Student: The target is an SCP2 domain-containing protein from Pseudonocardiaceae: MEFMSQEHVEAMNELLTGSEEVSVAARKLPREYVLGYELTDGPADGATVHWQLRFGTGGTTFALTAVPDADVLLRGDWRVALTAMARNRRSEEQVDDGLVADGDMESLMAAVGEQFAVARKVATLETTFPV

The starting design is a 92-residue minibinder: SEKEKQREKRIKLLKKIKKKILKYLSGDDDDDDEVAEEIFKEVKKLVLLYGMFGDEENDEEEDDVLRELMKVNKKFVKKVKKKRKKKKKKKQ

Structure prediction before any mutation:
């Protein structure tokens, strides 16, 4: 399946929803946190690509929709970001992802870092990058 | 294998960052804003690009180290932000 396609997001959400380990970690959160991505010049005629990762107190979910009030919004060029992610996945020389954070990234990672690690473990799936 | 080499490199990087944080938390380096900013950059880059989108194969050691890194990062961020808040109050 293609990385961050609708199929990929649905598959990850199925795994996350079914995980007691994710639920246990989520209950430790003091509130819901939202990380958004805004990736410009996307592959559909330059349309902006939106991702969101929601760290709720009941669990963690992905969506392919914009989030106007994210705790942190990561903005950048779609191709630059995806190329950097693909190279990092392959453990090649890391390149600049071009992402600029709007919001307090350090506080977000401090708050949800453990939940993020658990969610990543549970929702890991084989994907292909579109770049 | 190449995948095994790559996983070992990632685990080594995670452990290196964890050690830097623990040294900061326990030592005199805790007053050095440049050290703190370097660590913030390393954690951000590692976690955002690499750690949010894992490989198809789970590795228990990598998962454990990442989780422990996030636990110590929480303490690290709290300590740095507390110190910066005290500095800001002194300037007022």
């Amino acid at each position: 399946m293609e990385f961050m396609s609708q199929e990929h997001v649905e598959a990850m959400n199925e795994l996350l929803t079914g995980s007691e380990e994710v639920s246990v970690a989520a209950r430790k959160l003091p509130r819901e946190y939202v990380l958004g991505y805004e990736l410009t010049d996307g592959p559909a005629d330059g349309a902006t690509v939106h991702w969101q990762l929601r760290f709720g107190t009941g669990g963690t979910t992905f969506a392919l929709t914009a989030v106007p009030d994210a705790d942190v919004l990561l903005r950048g060029d779609w191709r630059v970001a995806l190329t950097a992610m693909a190279r990092n996945r392959r453990s090649e020389e890391q390149v600049d992802d071009g992402l600029v954070a709007d919001g307090d990234m350090e506080s977000l990672m401090a708050a949800v870092g453990e939940q993020f690690a658990v969610a990543r473990k549970v929702a890991t799936l084989e994907t292909t990058f579109p770049v | 294998s190449e995948k095994e080499k790559q996983r070992e490199k990632r685990i080594k990087l995670l452990k290196k960052i964890k050690k830097k944080i623990l040294k900061y938390l326990s030592g005199d380096d805790d007053d050095d804003d440049e050290v703190a900013e370097e660590i913030f950059k390393e954690v951000k880059k590692l976690v955002l690009l690499y750690g949010m989108f894992g490989d198809e194969e789970n590795d228990e050691e990598e998962d454990d180290v990442l989780r422990e890194l996030m636990k110590v990062n929480k303490k690290f961020v709290k300590k740095v932000k507390k110190k910066r808040k005290k500095k800001k109050k002194k300037k007022q």

How does it sit?

Tutor: Its third helix lies along the target's helix around Met109 and Ala117, its second reaches the target's Met105 and Asn88, and the loop between them sets binder Met52 and Phe53 among hydrophobic side chains. Nothing here is measured: all structures and outcomes are computed predictions.

Student: What do Asp55Glu and Glu62Leu do in the binder?

Tutor: The candidate ranks about level with the start. Loop residue 55 switches its salt bridge from target Arg89 to Arg120, while position 62, in helix three, gives up its own to Arg120. The changes may offset each other.

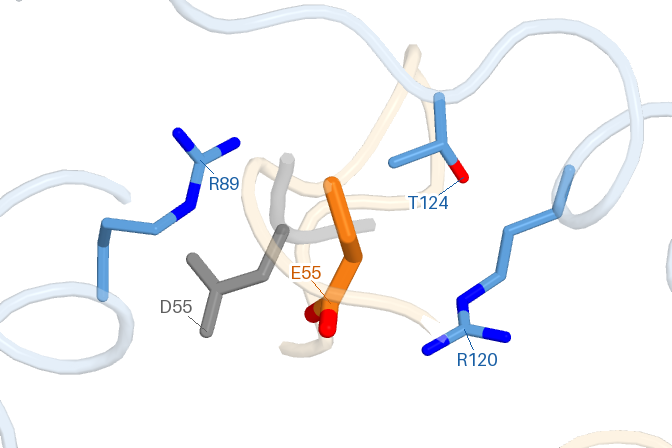
Asp55Glu near Arg89 and Arg120, with the old side chain gray, the new one orange and target residues blue. The close-ups each come from a single predicted structure, whose polar contacts are dashed; the text counts only contacts that most of the models share.

Student: And Glu62Arg with Lys74Arg?

Tutor: Predicted binding is essentially unchanged. Arg62 puts a like charge beside target Arg120, replacing a salt bridge, while Arg74, farther along helix three, adds a hydrogen bond to target Ala110's backbone.

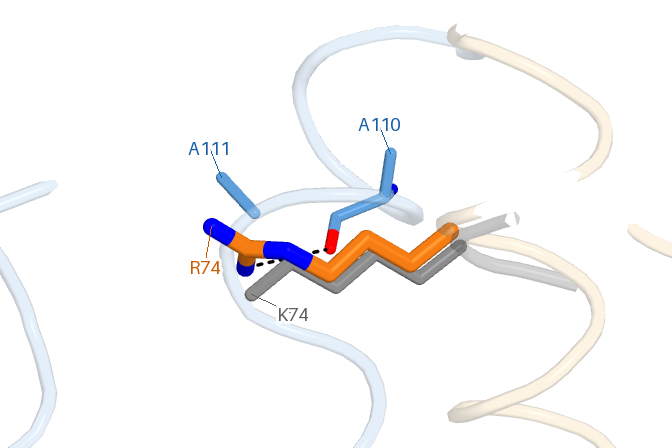
Lys74Arg beside target Ala110 and Ala111.

Student: What about Gln6Asn, in helix one?

Tutor: It ranks much the same. The shorter amide keeps the hydrogen bond to target Arg90's backbone and packs against that residue instead of Ser91.

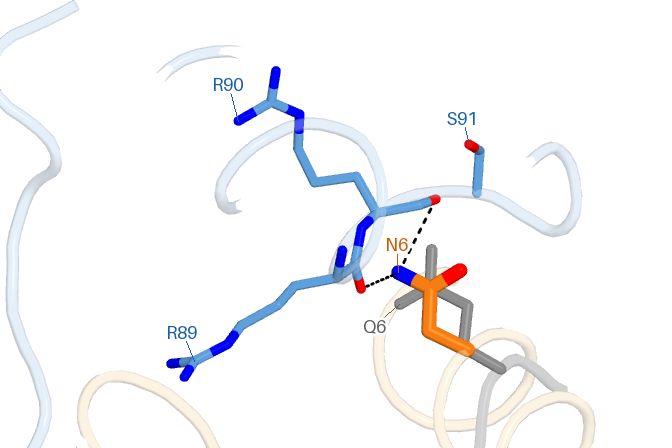
Gln6Asn with target Arg89, Arg90 and Ser91.

Student: How do Met52Ile and Asn73Leu fare?

Tutor: They are predicted to weaken binding greatly. Residue 52 leaves the target's Leu35, Leu53 and Phe116 for Met4 and Trp51, keeping Tyr37. Leu73 settles against target Met109, but its helix-three neighbours Arg67 and Lys74 lose packing. Branched isoleucine may fit the pocket poorly, though either replacement could be responsible.

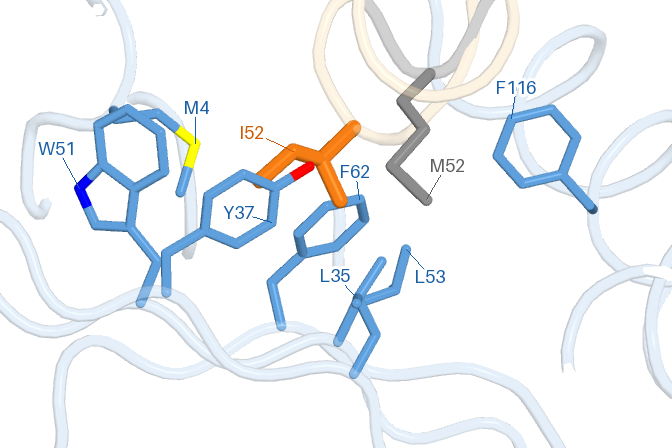
Met52Ile among target Met4, Leu35, Tyr37, Trp51, Leu53 and Phe116.

Student: What of Leu49Met with Leu66Phe?

Tutor: The ranking hardly moves. In helix two, Met49 keeps the backbone hydrogen bond to target Asn88 but packs against Gln94 instead. In helix three, Phe66 reaches target Phe116 as well as Ala117, without evident benefit.

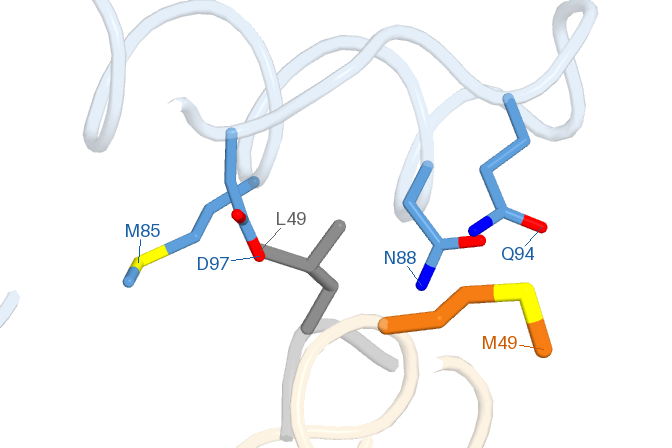
Leu49Met near target Asn88 and Gln94.

Student: And Lys45Glu with Met52Phe?

Tutor: No real change in binding is predicted. Position 45, in helix two, goes from grazing target Gln94 to having no stable partner. Phe52 stays against the target's Leu35, Leu53 and Phe116, exchanging Tyr37 for Phe55, so the pocket apparently accepts a ring.

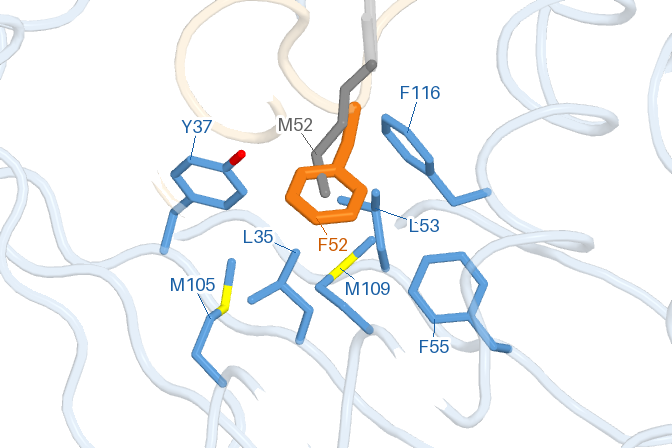
Met52Phe among target Leu35, Tyr37, Leu53, Phe55 and Phe116.

Student: What happens with Leu48Asp?

Tutor: It ranks about the same. This helix-two residue loses its packing on target Leu74 and brings a negative charge near target Asp97. The contacts don't explain why that is tolerated.

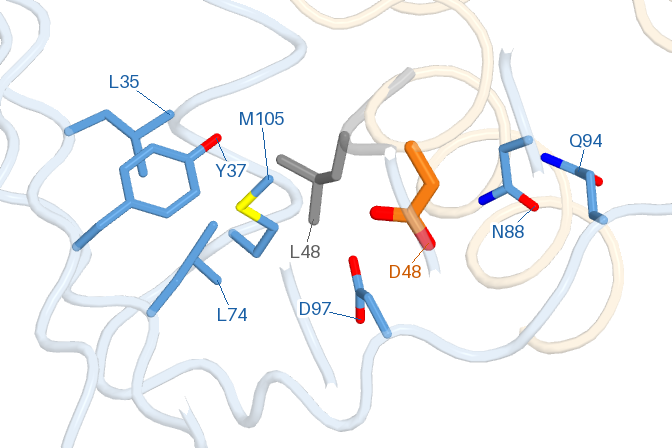
Leu48Asp near target Leu74 and Asp97.

Student: And Met52Phe with Val77Thr?

Tutor: Predicted binding holds steady. This time Phe52 lies against the target's Phe3, Met4, Tyr37, Trp51 and Phe62, suggesting the loop has several ways to sit. Thr77, in helix three, is valine-sized and keeps the packing on target Glu106 and Ala110.

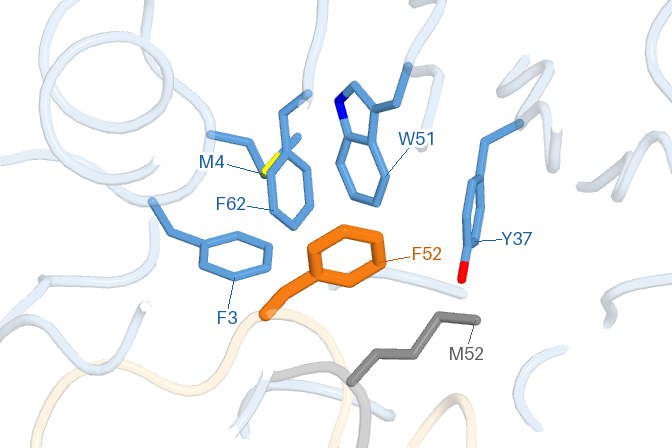
Met52Phe among target Phe3, Met4, Tyr37, Trp51 and Phe62, with the old binder overlaid on the new pose.

Student: What about Leu48Asn with Arg67Tyr?

Tutor: This candidate ranks better and becomes the current lead. Asn48 trades packing on target Leu74 for Met85 and hydrogen-bonds to Tyr37, Asp97 and, through its own backbone, Arg89. Unlike aspartate, its amide can donate to Asp97. Tyr67 gives up salt bridges to target Glu21 and Glu114, escapes the like charge of Lys28, and adds Ala117 to its packing on Glu114 and Val118. Either replacement, or both, could explain the gain.

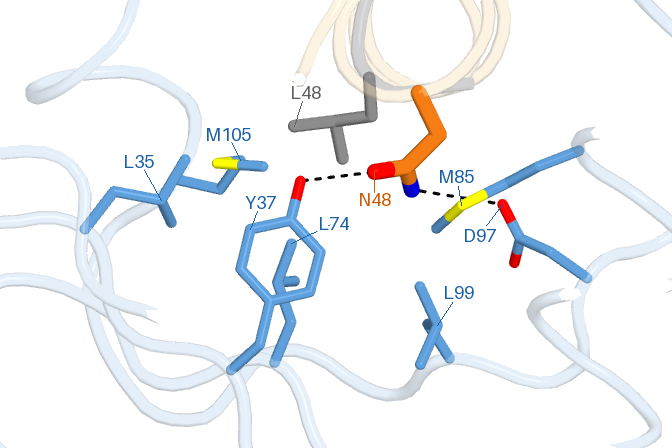
Leu48Asn with target Tyr37, Leu74, Met85 and Asp97.

Student: How do Leu49Arg and Met70Ser compare?

Tutor: They rank far worse than the current lead. Arg49 loses the packing on target Asn88 and the backbone hydrogen bond to Arg89. In helix three, Ser70 retains only target Gly113, where methionine also covered Met109 and Glu114. Both losses plausibly contribute.

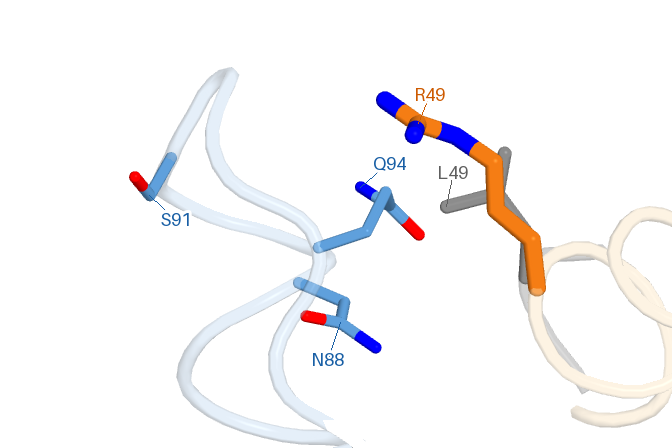
Leu49Arg near target Asn88, Ser91 and Gln94.

Student: And Lys3Ser with Asn58Asp?

Tutor: Binding is predicted to weaken. Position 3, in helix one, had little contact to lose. Loop residue 58 exchanges a hydrogen bond to target Lys121's backbone for a salt bridge with Arg120, while binder Asn48 loses its bonds to target Tyr37 and Arg89. That disturbance may outweigh the new charge pair.

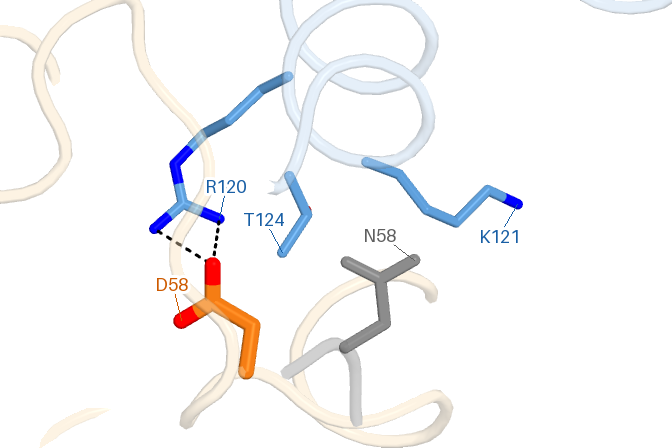
Asn58Asp near target Arg120 and Lys121.

Student: What does Glu56Ile do?

Tutor: It is predicted to strengthen binding and joins the current lead. The loop glutamate only brushed target Thr124; isoleucine packs against Arg89, and its backbone hydrogen-bonds to Arg120. Binder Asp55 trades its salt bridge with Arg120 for hydrogen bonds to target Thr127. A nonpolar side chain may suit arginine's hydrocarbon stem and help seat the loop.

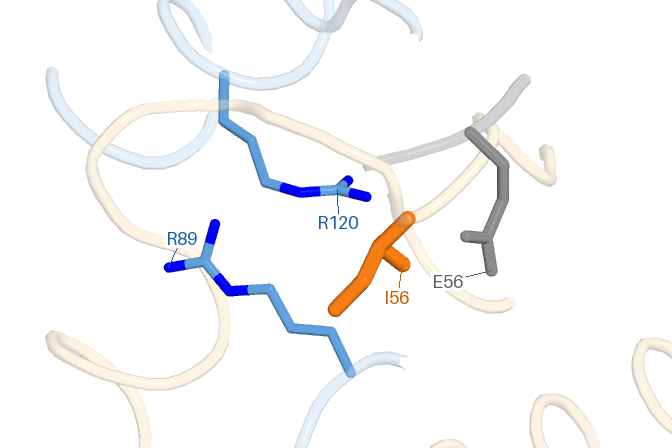
Glu56Ile with target Arg89 and Arg120.

Student: What about Leu49Trp?

Tutor: It ranks worse. Tryptophan keeps the backbone hydrogen bond to target Arg89 but packs on Gln94 instead of Asn88 and Arg89, and binder Asn48 loses its bond to target Tyr37. Since methionine was tolerated in an earlier pairing, the rigid bulk may be the problem.

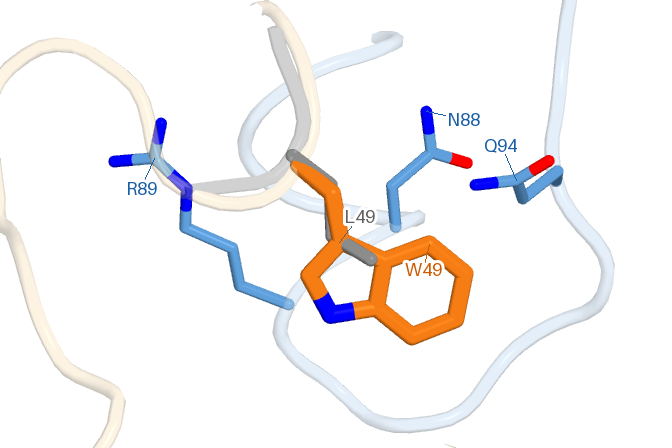
Leu49Trp near target Asn88, Arg89 and Gln94.

Student: And Ile56Tyr with Met70Asn?

Tutor: A large drop in binding is predicted. Tyr56 leaves target Arg89 for Arg120, Lys121 and Thr124. Asn70 hydrogen-bonds to target Gly113's backbone but loses Met109 and Phe116. Both candidates with a short polar residue at 70 fare badly, hinting that hydrophobic reach matters, though neither isolates it.

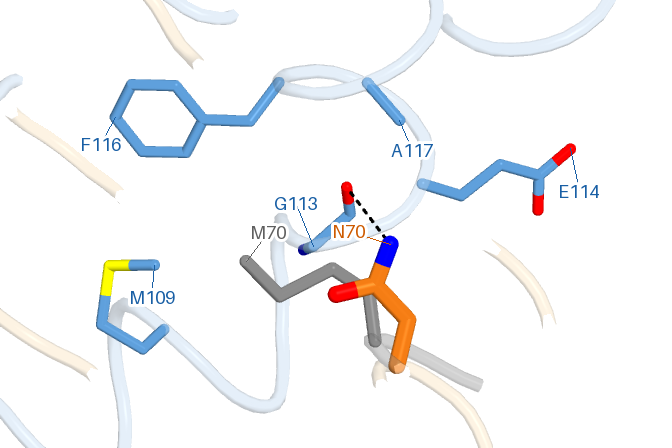
Met70Asn near target Met109, Gly113 and Phe116.

Student: How about Phe53Met with Asp55Arg?

Tutor: The pair ranks worse. In the current lead, binder Phe53 nestles among the target's Met12, Phe62, Phe116, Ala119, Arg120 and Ala123; methionine keeps only Phe62, Arg120 and Ala123. Arg55 loses aspartate's hydrogen bonds to target Thr127, and both positions lose backbone pairing with target Leu125.

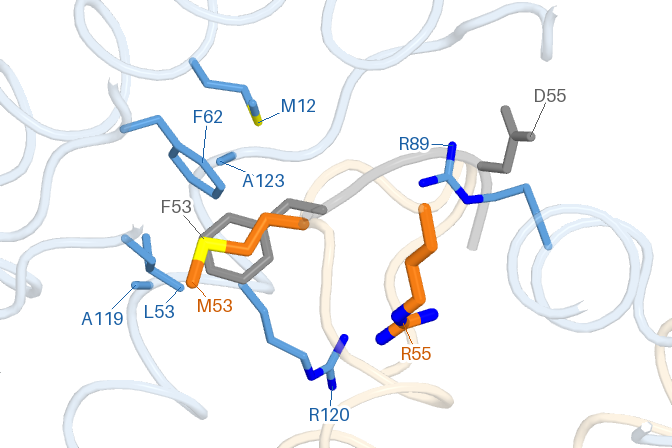
Phe53Met and Asp55Arg near target Met12, Phe62, Arg89, Arg120 and Ala123.

Student: And Phe53Arg alone?

Tutor: That is predicted to weaken binding too. Arginine loses the pocket contacts and merely skims the target's Arg89, Thr124 and Leu125. A largely nonpolar pocket bordered by Arg120 probably disfavors a positive charge.

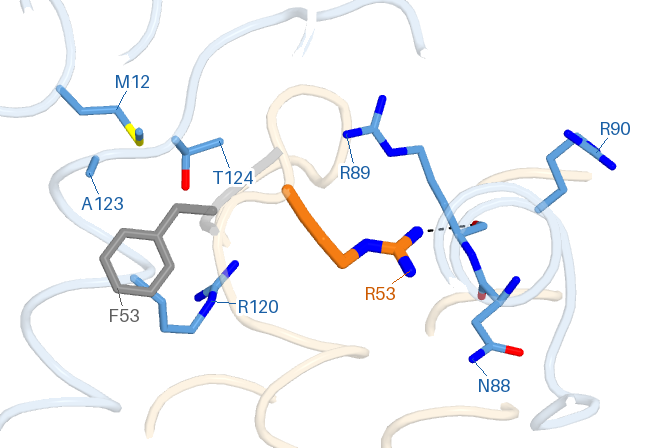
Phe53Arg near target Met12, Arg89, Arg120 and Thr124.

Student: What does Lys81Glu do?

Tutor: The ranking stays about level, so the current lead stands. This helix-three residue swaps a salt bridge with target Asp104 for a like-charge approach, but gains a hydrogen bond to Ser107, which may compensate.

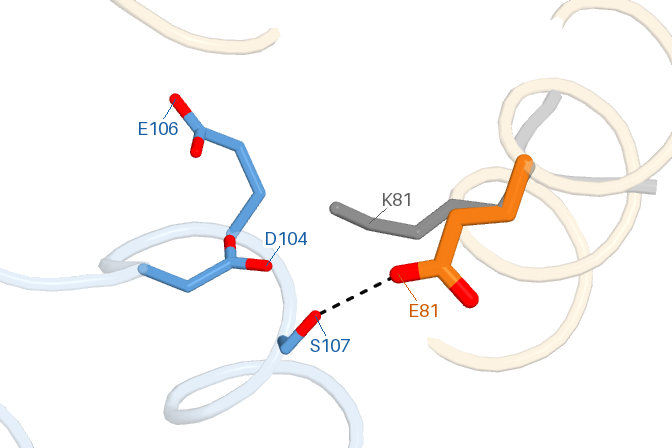
Lys81Glu near target Asp104 and Ser107.

Student: Which design is best overall?

Tutor: The one carrying Leu48Asn, Glu56Ile and Arg67Tyr. It ranks far better than the start, with a confidently predicted interface: SEKEKQREKRIKLLKKIKKKILKYLSGDDDDDDEVAEEIFKEVKKLVNLYGMFGDIENDEEEDDVLYELMKVNKKFVKKVKKKRKKKKKKKQ

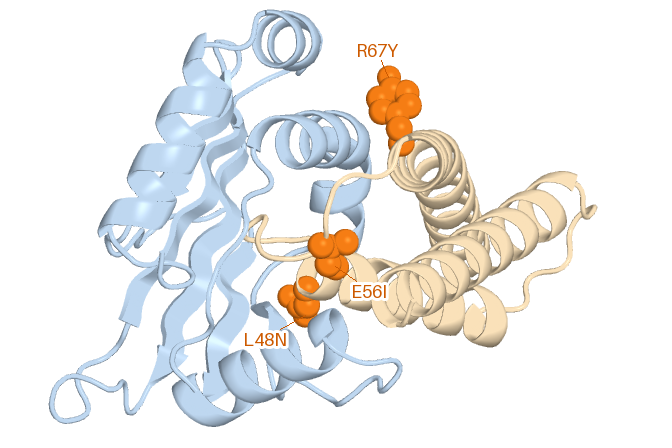
The final complex, with the target pale blue, the binder pale orange and side chains that differ from the start as orange spheres.

Student: So what does this target want from a binder?

Tutor: The predictions favor a well-seated hydrophobic loop: methionine or phenylalanine at binder position 52, phenylalanine at 53 to fill the pocket by target Phe62 and Phe116, and isoleucine at 56 against target Arg89. Binder Asp55 and Asn58 supply hydrogen bonds alongside.

On the binder's helices, they favor Leu49 against target Asn88 and Arg89, and probably Met70 across target Met109 and Phe116. Asn48, bonding to target Tyr37 and Asp97, and Tyr67, resting by target Ala117 and Val118, are favored as a pair.

Avoid arginine at 53 and tryptophan at 49. Be wary of arginine at 49 or 55, isoleucine at 52, aspartate at 58 and short polar residues at 70, though each appears only alongside another replacement. Salt bridges at 62 and 81 look dispensable; packing and hydrogen bonds around the loop seem to matter more.